# Reading a Basic Patch on a Vibrio OmpA Family Protein

An exposed arginine on a target helix gives this site its character: it is long and positively charged, yet its chain can also lie against nonpolar side chains. The target is an OmpA family protein from Vibrio, possibly one domain of it, and the binder is an 80-residue minibinder. No binding effect described here was measured; each one, like each structure, is computed.

Target sequence: MRNTLKCILISSACFGLVTGCSSAQEETTPIIYKNVVYSANDRVSNYFDDQYLIYSSLFSDFEVDRVAEREIRITVPTSYGYAVGKSTLNRDMRSRLATLSKTLNDYKETSIWVHGHTDSQGAYKPNLKLAQARANSVKRELLLNAVTPERVKTVSESFEVPKCTNDTKVGRDCNRRVEIYIRANTLKEPLFK

Starting binder sequence: MELEEYVALFREIEERLRALGGEEDRAAAEAVRALREAVEDGSKDPDFIEVFRLLRRRFPEIERPEELGAPYFRELWERL

Folding the sequences together gives this model.
Amino acid sequence: MRNTLKCILISSACFGLVTGCSSAQEETTPIIYKNVVYSANDRVSNYFDDQYLIYSSLFSDFEVDRVAEREIRITVPTSYGYAVGKSTLNRDMRSRLATLSKTLNDYKETSIWVHGHTDSQGAYKPNLKLAQARANSVKRELLLNAVTPERVKTVSESFEVPKCTNDTKVGRDCNRRVEIYIRANTLKEPLFK
Amino acid sequence: MELEEYVALFREIEERLRALGGEEDRAAAEAVRALREAVEDGSKDPDFIEVFRLLRRRFPEIERPEELGAPYFRELWERL
Repeated sequence: MRNTLKCILISSACFGLVTGCSSAQEETTPIIYKNVVYSANDRVSNYFDDQYLIYSSLFSDFEVDRVAEREIRITVPTSYGYAVGKSTLNRDMRSRLATLSKTLNDYKETSIWVHGHTDSQGAYKPNLKLAQARANSVKRELLLNAVTPERVKTVSESFEVPKCTNDTKVGRDCNRRVEIYIRANTLKEPLFK
Repeated sequence: MELEEYVALFREIEERLRALGGEEDRAAAEAVRALREAVEDGSKDPDFIEVFRLLRRRFPEIERPEELGAPYFRELWERL
């Protein structure tokens, strides 16, 4: 908002003015996403602000967190997306991932990391495999909805990274989750070159 | 497209490719089988980068956005 007004004011008010502004500012190229023009200084913040609003709406019944300036996390309870002990996504979760994929394809300067988690019940290796299979099911859905393979990674955490206590049923329900991280491409120093 | 529709489509593509009998046709058929198996069984995690590379090599004429979704596989099926 303020940056848009700054650009407008500079454009409107600066006709015939000698400001002494550096020509280095002229190398910034606006980016257009969904008919919104971004300045270079706003590119990272607005790029993720827009996505955060979309994902918060799409997943309004879950936790969607802006965990860093260049990182959004969507936390999906496994009871929502899967039958007990299964890794096949139900129809509603597949529909949400299809819609998520459309936005990911509008915001291509991101990588997606899908982390599978279990509670502490049962043995480590079966939990590792189940968490991996659940993360893989999300990856597969994104790929079948046109997200390129190089953008999507999966991680199985088994029960090694609890969010809540494992001592209660509510805590274990909290720990049984898939986390979808949407991050700026970390191998590219600036988000927009 | 629903998962069951993908499975059916992949099975048909796989069968037609194997009927063609060339070396690259068999490699593409194995790539499509890996996709079908991953859709059928969430524990399967094929090398999707290699799968996409094999399909792109066998079918360079199919116009490519950076995606392999329903429009791509419908076009592939129509060419076979």

That arginine is the target's R140. Nearby lie the target's R91, R94 and K139, the nonpolar L143 and L144, and a stretch from A146 to E150. In the starting model, the binder's A38 makes a backbone H-bond to R140 and its V39 packs there. Binder E2 forms salt bridges with R91 and R94, while D45 pairs with K139. Binder F48, I49 and F52 cover L143, P149 and E150. Each candidate below changes the running best, which at first is the starting design.

## Candidate 1: L3D/S43T/E66D

What happens when the starting binder takes L3D at the start of helix 1, with S43T and E66D in two loops?

Prediction: Predicted affinity decreases greatly, and the starting design remains the running best. Originally L3 packs on the target's R94, S43 grazes S87, A133 and N136, and E66 packs on T148. The variant has no dependable modelled pose, so its new contacts are unknown. Aspartate probably gives up L3's nonpolar packing, but the three mutations cannot be separated.

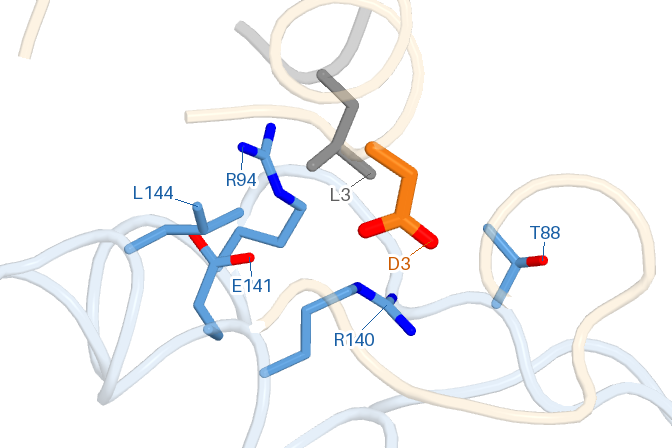
Close-up of L3D laid onto the earlier design's pose, with the old side chain gray, the new one orange and the target's T88, R94, R140, E141 and L144 blue. Dashes in these pictures mark polar contacts in a single prediction; a bond that most other predictions lack is treated as absent in the text.

## Candidate 2: E66N/G69K

Still on the starting design, how do the loop mutations E66N and G69K fare together?

Prediction: The pair is predicted to destabilize the complex strongly, so nothing is carried forward. E66 had packed on the target's T148, and G69 had only brushed L144; the replacements cannot be placed reliably. Both mutations make the binder more positive, which may suit this arginine- and lysine-rich surface poorly.

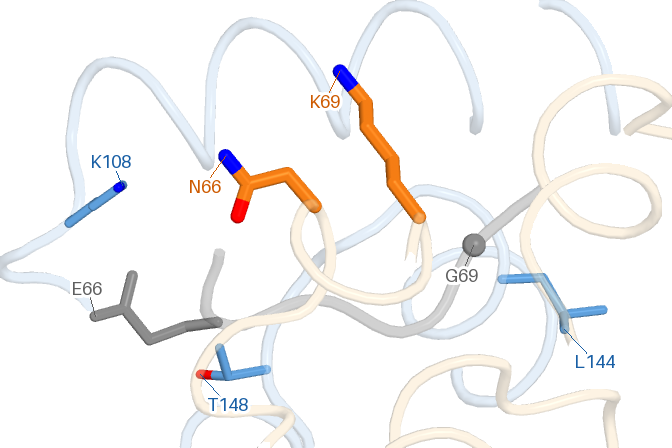
Close-up of E66N and G69K laid onto the earlier design's pose, with the target's K108, L144 and T148 drawn.

## Candidate 3: E66D

What does E66D do as the only mutation to the starting design?

Prediction: A large drop in predicted affinity follows, and the running best is unchanged. E66 packs on the target's T148, but the shorter D66 has no trustworthy modelled position. Because both residues are acidic, loss of charge cannot be the reason, and the contacts do not settle what is.

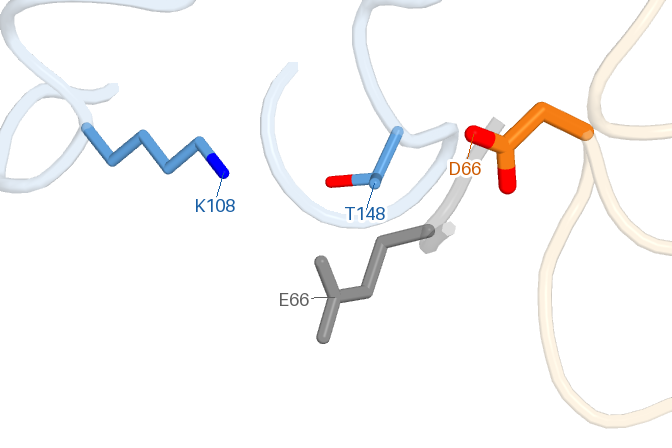
Close-up of E66D laid onto the earlier design's pose, with the target's K108 and T148 drawn.

## Candidate 4: F48Y/E67Y

F48 sits on helix 3 and E67 in a loop. What if both become tyrosine in the starting design?

Prediction: The double mutation is predicted to destabilize the complex by a wide margin, and it is set aside. Before it, F48 packs on the target's K139 and L143, and E67 on A146. No new contacts can be read with confidence. Tyrosine's added polar group may suit L143 less well than phenylalanine does, though E67Y could equally be responsible.

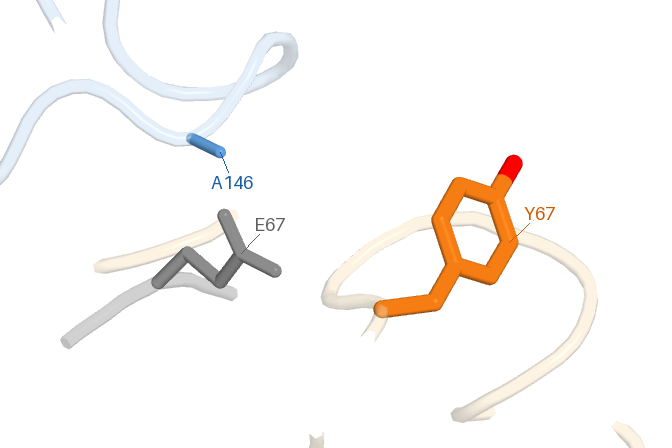
Close-up of E67Y laid onto the earlier design's pose, with the target's A146 drawn.

## Candidate 5: G42P/S43G

What if two neighbors in the loop after helix 2 of the starting design change, G42 to proline and S43 to glycine?

Prediction: Predicted affinity increases greatly, and this double mutant becomes the running best. G42 only grazed the target's S87, A133, N136 and R140; P42 packs on S87, A133 and S137 and makes a backbone H-bond to N136. G43 still touches A133 and N136 lightly. Elsewhere, L3 now packs on R140, V39 gains a backbone H-bond to R140, and I49 packs on P149. Proline's compact, rigid ring probably offers a surface that glycine lacks, but the two mutations share the credit.

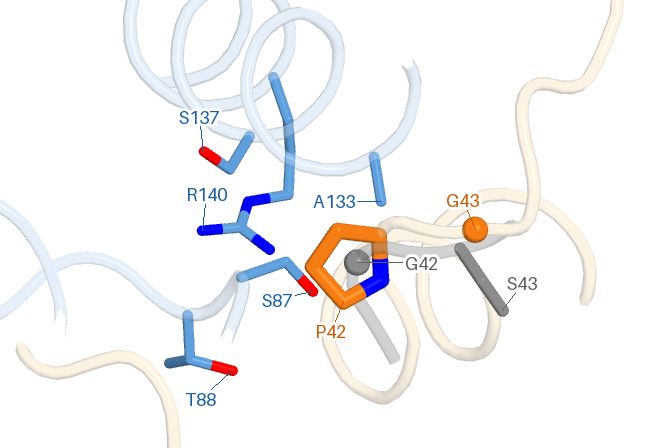
Close-up of G42P and S43G, with the target's S87, T88, A133, S137 and R140 drawn.

## Candidate 6: I62L/E66D/A70P

The running best now carries P42 and G43. How does it respond to three more loop mutations, I62L, E66D and A70P?

Prediction: The trio is predicted to destabilize the complex severely; P42 and G43 stay, and the new mutations do not. I62 had no steady target contact, E66 packed on the target's T148, and A70 skimmed L144. Proline at 70 may restrict the loop, but with no reliable pose the cause remains open among all three.

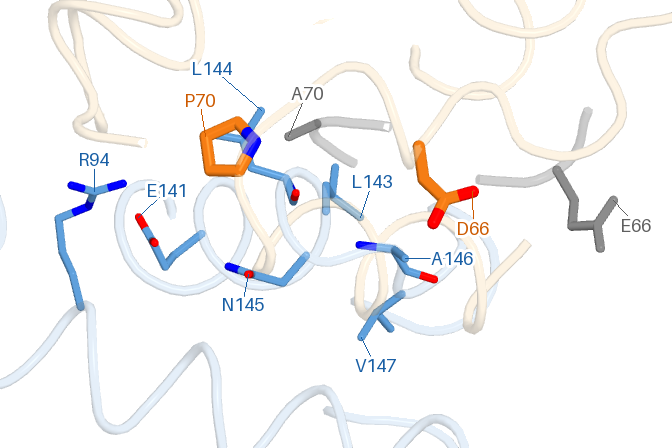
Close-up of E66D and A70P laid onto the earlier design's pose, with the target's R94, E141, L143, L144, N145, A146 and V147 drawn.

## Candidate 7: I49V/A70P

What if the same running best takes I49V on helix 3 together with A70P?

Prediction: Predicted affinity falls far below that of the running best, which stands. I49 packs on the target's P149 and E150, whereas A70 touches L144 only lightly. Valine is smaller than isoleucine and may cover P149 less fully, although A70P could also contribute. The new pose is too uncertain to decide.

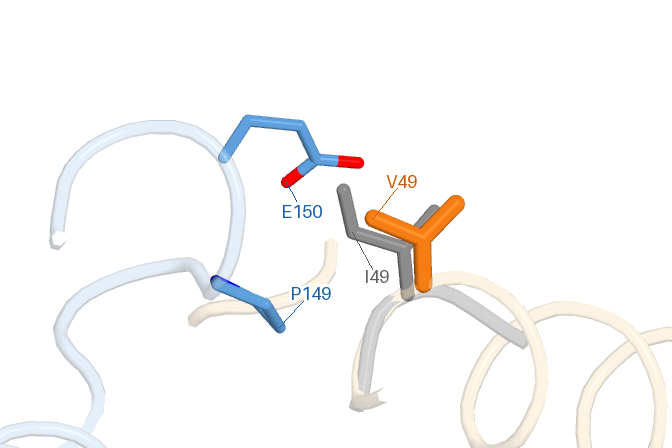
Close-up of I49V laid onto the earlier design's pose, with the target's P149 and E150 drawn.

## Candidate 8: I49V/E66D/A70P

Does adding E66D to the previous pair, again on the P42/G43 background, alter the picture?

Prediction: No rescue appears: the triple mutant is predicted to destabilize the complex strongly, and the running best is kept. The contacts at stake are I49 on the target's P149 and E150, E66 on T148, and A70's slight touch on L144. Less nonpolar bulk at 49 may again matter, but no single mutation can be blamed.

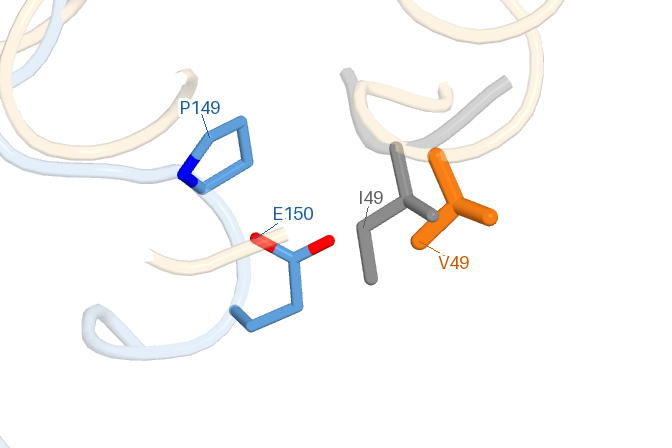
Close-up of I49V laid onto the earlier design's pose, with the target's P149 and E150 drawn.

## Candidate 9: D45M/E67Y

What becomes of the running best when two loop acids are replaced, as D45M and E67Y?

Prediction: There is a steep decrease in predicted affinity, so both acids are retained. D45 packs on the target's N136 and forms a salt bridge with K139, while E67 packs on A146. Methionine has no charge to pair with K139, a likely cost, though E67Y may add its own. The replacement contacts are not resolved.

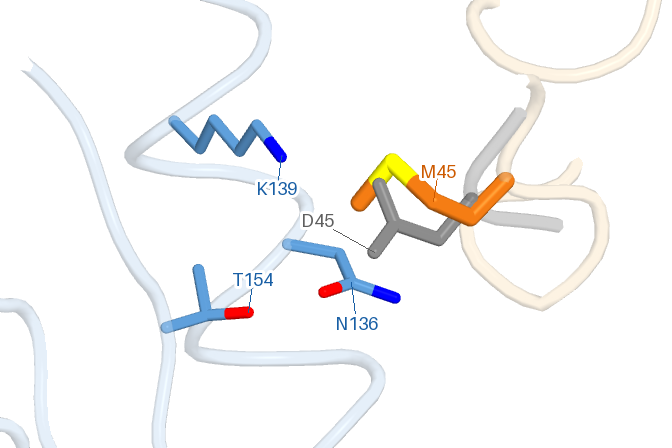
Close-up of D45M laid onto the earlier design's pose, with the target's N136, K139 and T154 drawn.

## Candidate 10: G43S/V51I/E66D

What if serine returns at 43, while V51I on helix 3 and E66D join it?

Prediction: Predicted affinity increases, and all three mutations enter the running best. S43 touches the target's A133 and N136 as lightly as G43 did, and residue 51 has no steady target contact before or after. D66 touches A146 and T148 only slightly, where E66 had packed on T148. These contacts do not explain the gain, which belongs to the combination.

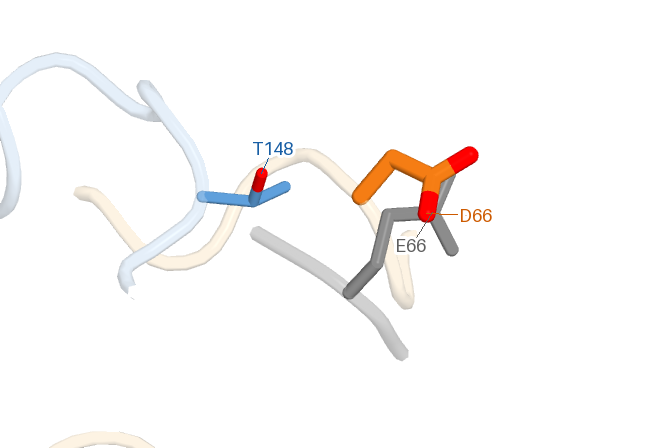
Close-up of E66D, with the target's T148 drawn.

## Candidate 11: D45E/I49A/L68G

The running best now has P42, S43, I51 and D66. How does it take D45E, I49A and L68G?

Prediction: The set is predicted to destabilize the complex greatly, and none of it is kept. D45 had packed on the target's N136 and paired with K139, I49 had packed on P149 and E150, and L68 had lightly touched L143, L144 and A146. Two of the mutations strip away nonpolar bulk, a plausible cause, but D45E cannot be cleared.

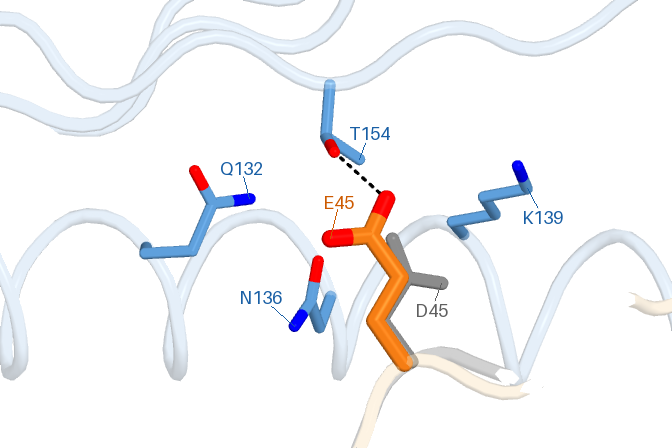
Close-up of D45E, with the target's Q132, N136, K139 and T154 drawn.

## Candidate 12: I49V/A70P/W77F

What if this newer running best receives I49V, A70P and, on helix 4, W77F?

Prediction: Predicted affinity drops sharply; the running best does not change. I49 packs on the target's P149 and E150, A70 barely reaches L144, and W77 has no steady target contact. The smaller valine may weaken the cover over P149, but the share of each mutation is unknown.

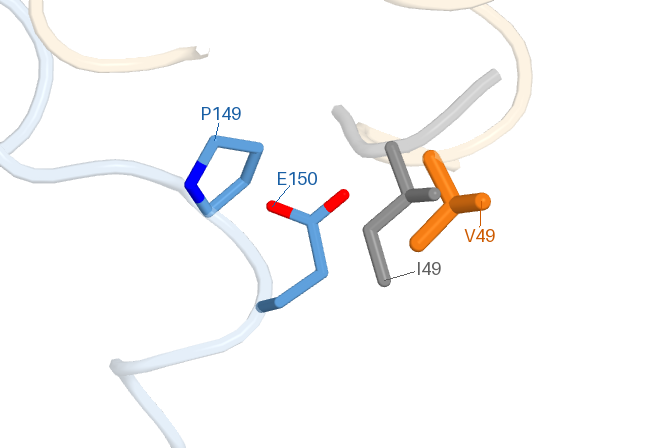
Close-up of I49V laid onto the earlier design's pose, with the target's P149 and E150 drawn.

## Candidate 13: I49V/E63P

How does I49V perform when its partner is the loop mutation E63P?

Prediction: Strong destabilization of the complex is predicted, leaving the running best in place. E63 has no steady target contact, so the visible loss is I49's packing on the target's P149 and E150. Reduced bulk at 49 fits the result, yet proline at 63 could disturb the binder itself.

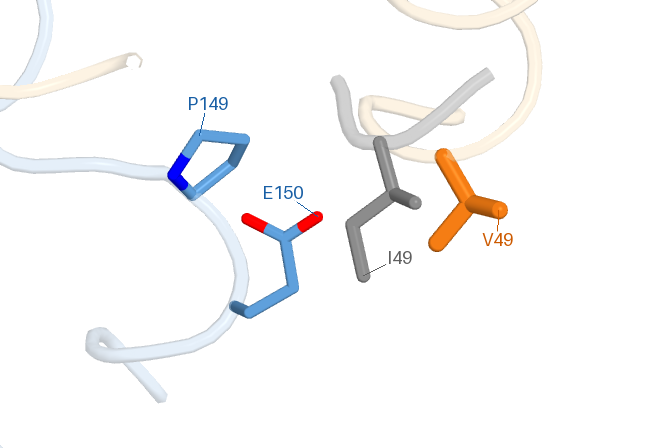
Close-up of I49V laid onto the earlier design's pose, with the target's P149 and E150 drawn.

## Candidate 14: P42L

What if P42 alone becomes leucine, another nonpolar residue?

Prediction: Predicted affinity decreases greatly, and P42 stays. It had packed on the target's S87, A133 and S137, with a backbone H-bond to N136; L42 has no dependable pose. With only one mutation, the loss belongs to this position. Leucine's larger, more flexible side chain may fit less well than compact proline.

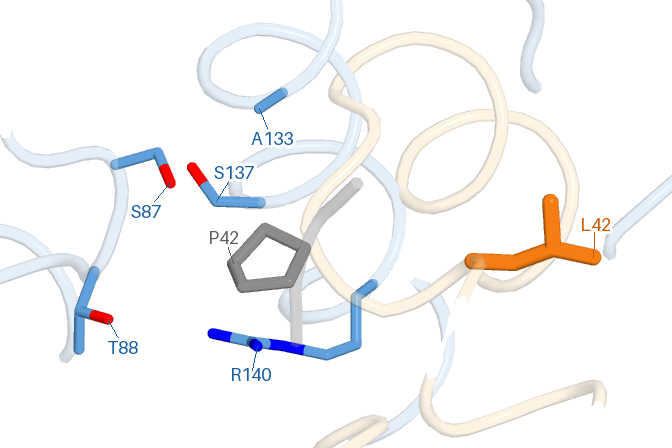
Close-up of P42L laid onto the earlier design's pose, with the target's S87, T88, A133, S137 and R140 drawn.

## Candidate 15: I62L

What can I62L do alone, in a loop with no steady target contact?

Prediction: The mutation is predicted to stabilize the complex greatly, and L62 joins the running best. It still has no steady target contact. Elsewhere, F10 packs on the target's L144, R56 forms a salt bridge with E150, and P65 packs on A146. In exchange, E2 loses its salt bridge with R94, and L3 and V39 stop packing on R140. The effect is probably indirect, since leucine has isoleucine's size but a different shape.

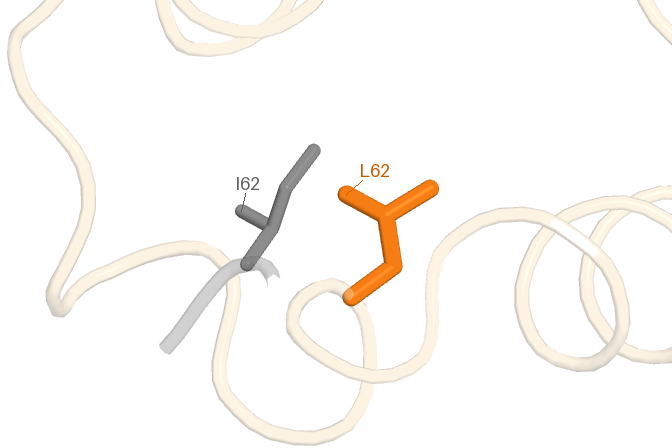
Close-up of I62L with the old binder laid onto the new pose; no target residue is close enough to be drawn.

## Candidate 16: E40Q/F52L

What if the running best, now with L62, takes E40Q on helix 2 and F52L on helix 3?

Prediction: Predicted affinity decreases greatly, and neither mutation is adopted. E40 had grazed the target's R140, but Q40 has no steady contact; L52 still packs on P149, as F52 did. Y6's side chain gains an H-bond to the backbone of L144, D66 packs on T148, and E67 on A146. Lost are F10 on L144, R56's salt bridge with E150, and P65 on A146. Losing the acid near R140 may hurt, but F52L is not ruled out.

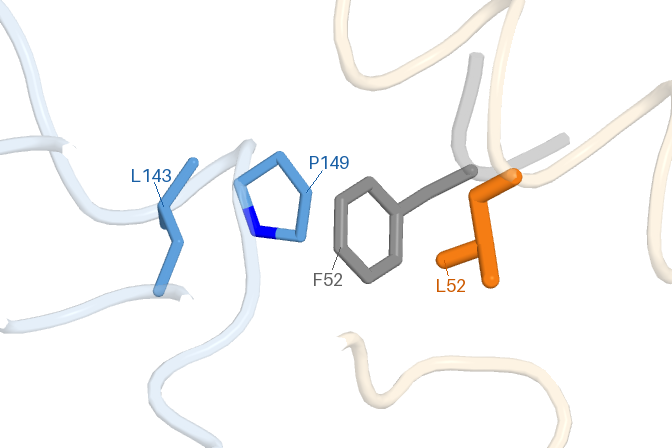
Close-up of F52L, with the target's L143 and P149 drawn.

## What this target wants from a binder

The overall best is the I62L design from candidate 15, with predicted affinity far above the start. It differs from the starting binder by G42P, V51I, I62L and E66D.

Final binder sequence: MELEEYVALFREIEERLRALGGEEDRAAAEAVRALREAVEDPSKDPDFIEIFRLLRRRFPELERPDELGAPYFRELWERL

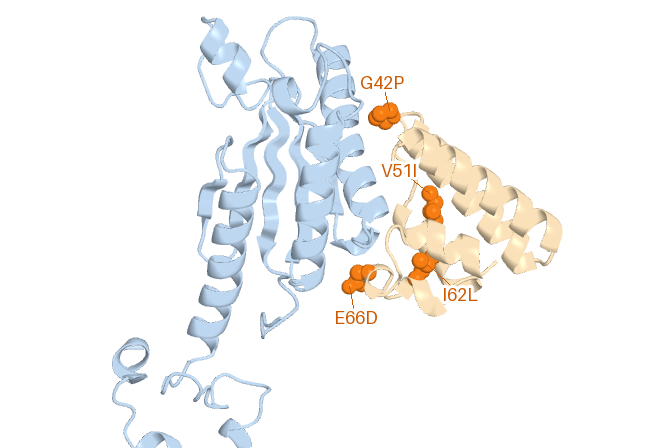
The whole final complex, with the target pale blue, the binder pale orange and the side chains that differ from the start shown as orange spheres.

The predictions favor a compact proline at binder position 42, against the target's S87, A133 and S137; leucine there is clearly disfavored. They also favor nonpolar bulk along helix 3: F48 on K139 and L143, and I49 and F52 on P149. Trimming I49 always accompanies a large loss, though never as a lone mutation, and the evidence for F48 and F52 is likewise shared with partners. L3, Y6 and F10 supply further nonpolar or aromatic cover near R94 and L144.

Acids suit the basic surroundings. E2 pairs with R91, and D66 with K108 in the final model. Keeping D45 is the safer choice, although its salt bridge with K139 is absent from that model. Position 66 depends on context: E66D alone hurts the starting design, yet belongs to a later improved combination. Position 62 shows that a residue without steady target contact can still matter greatly.

The predictions therefore advise against shrinking I49, replacing P42 with leucine, or giving up acids near the target's arginines and lysines without testing each change alone.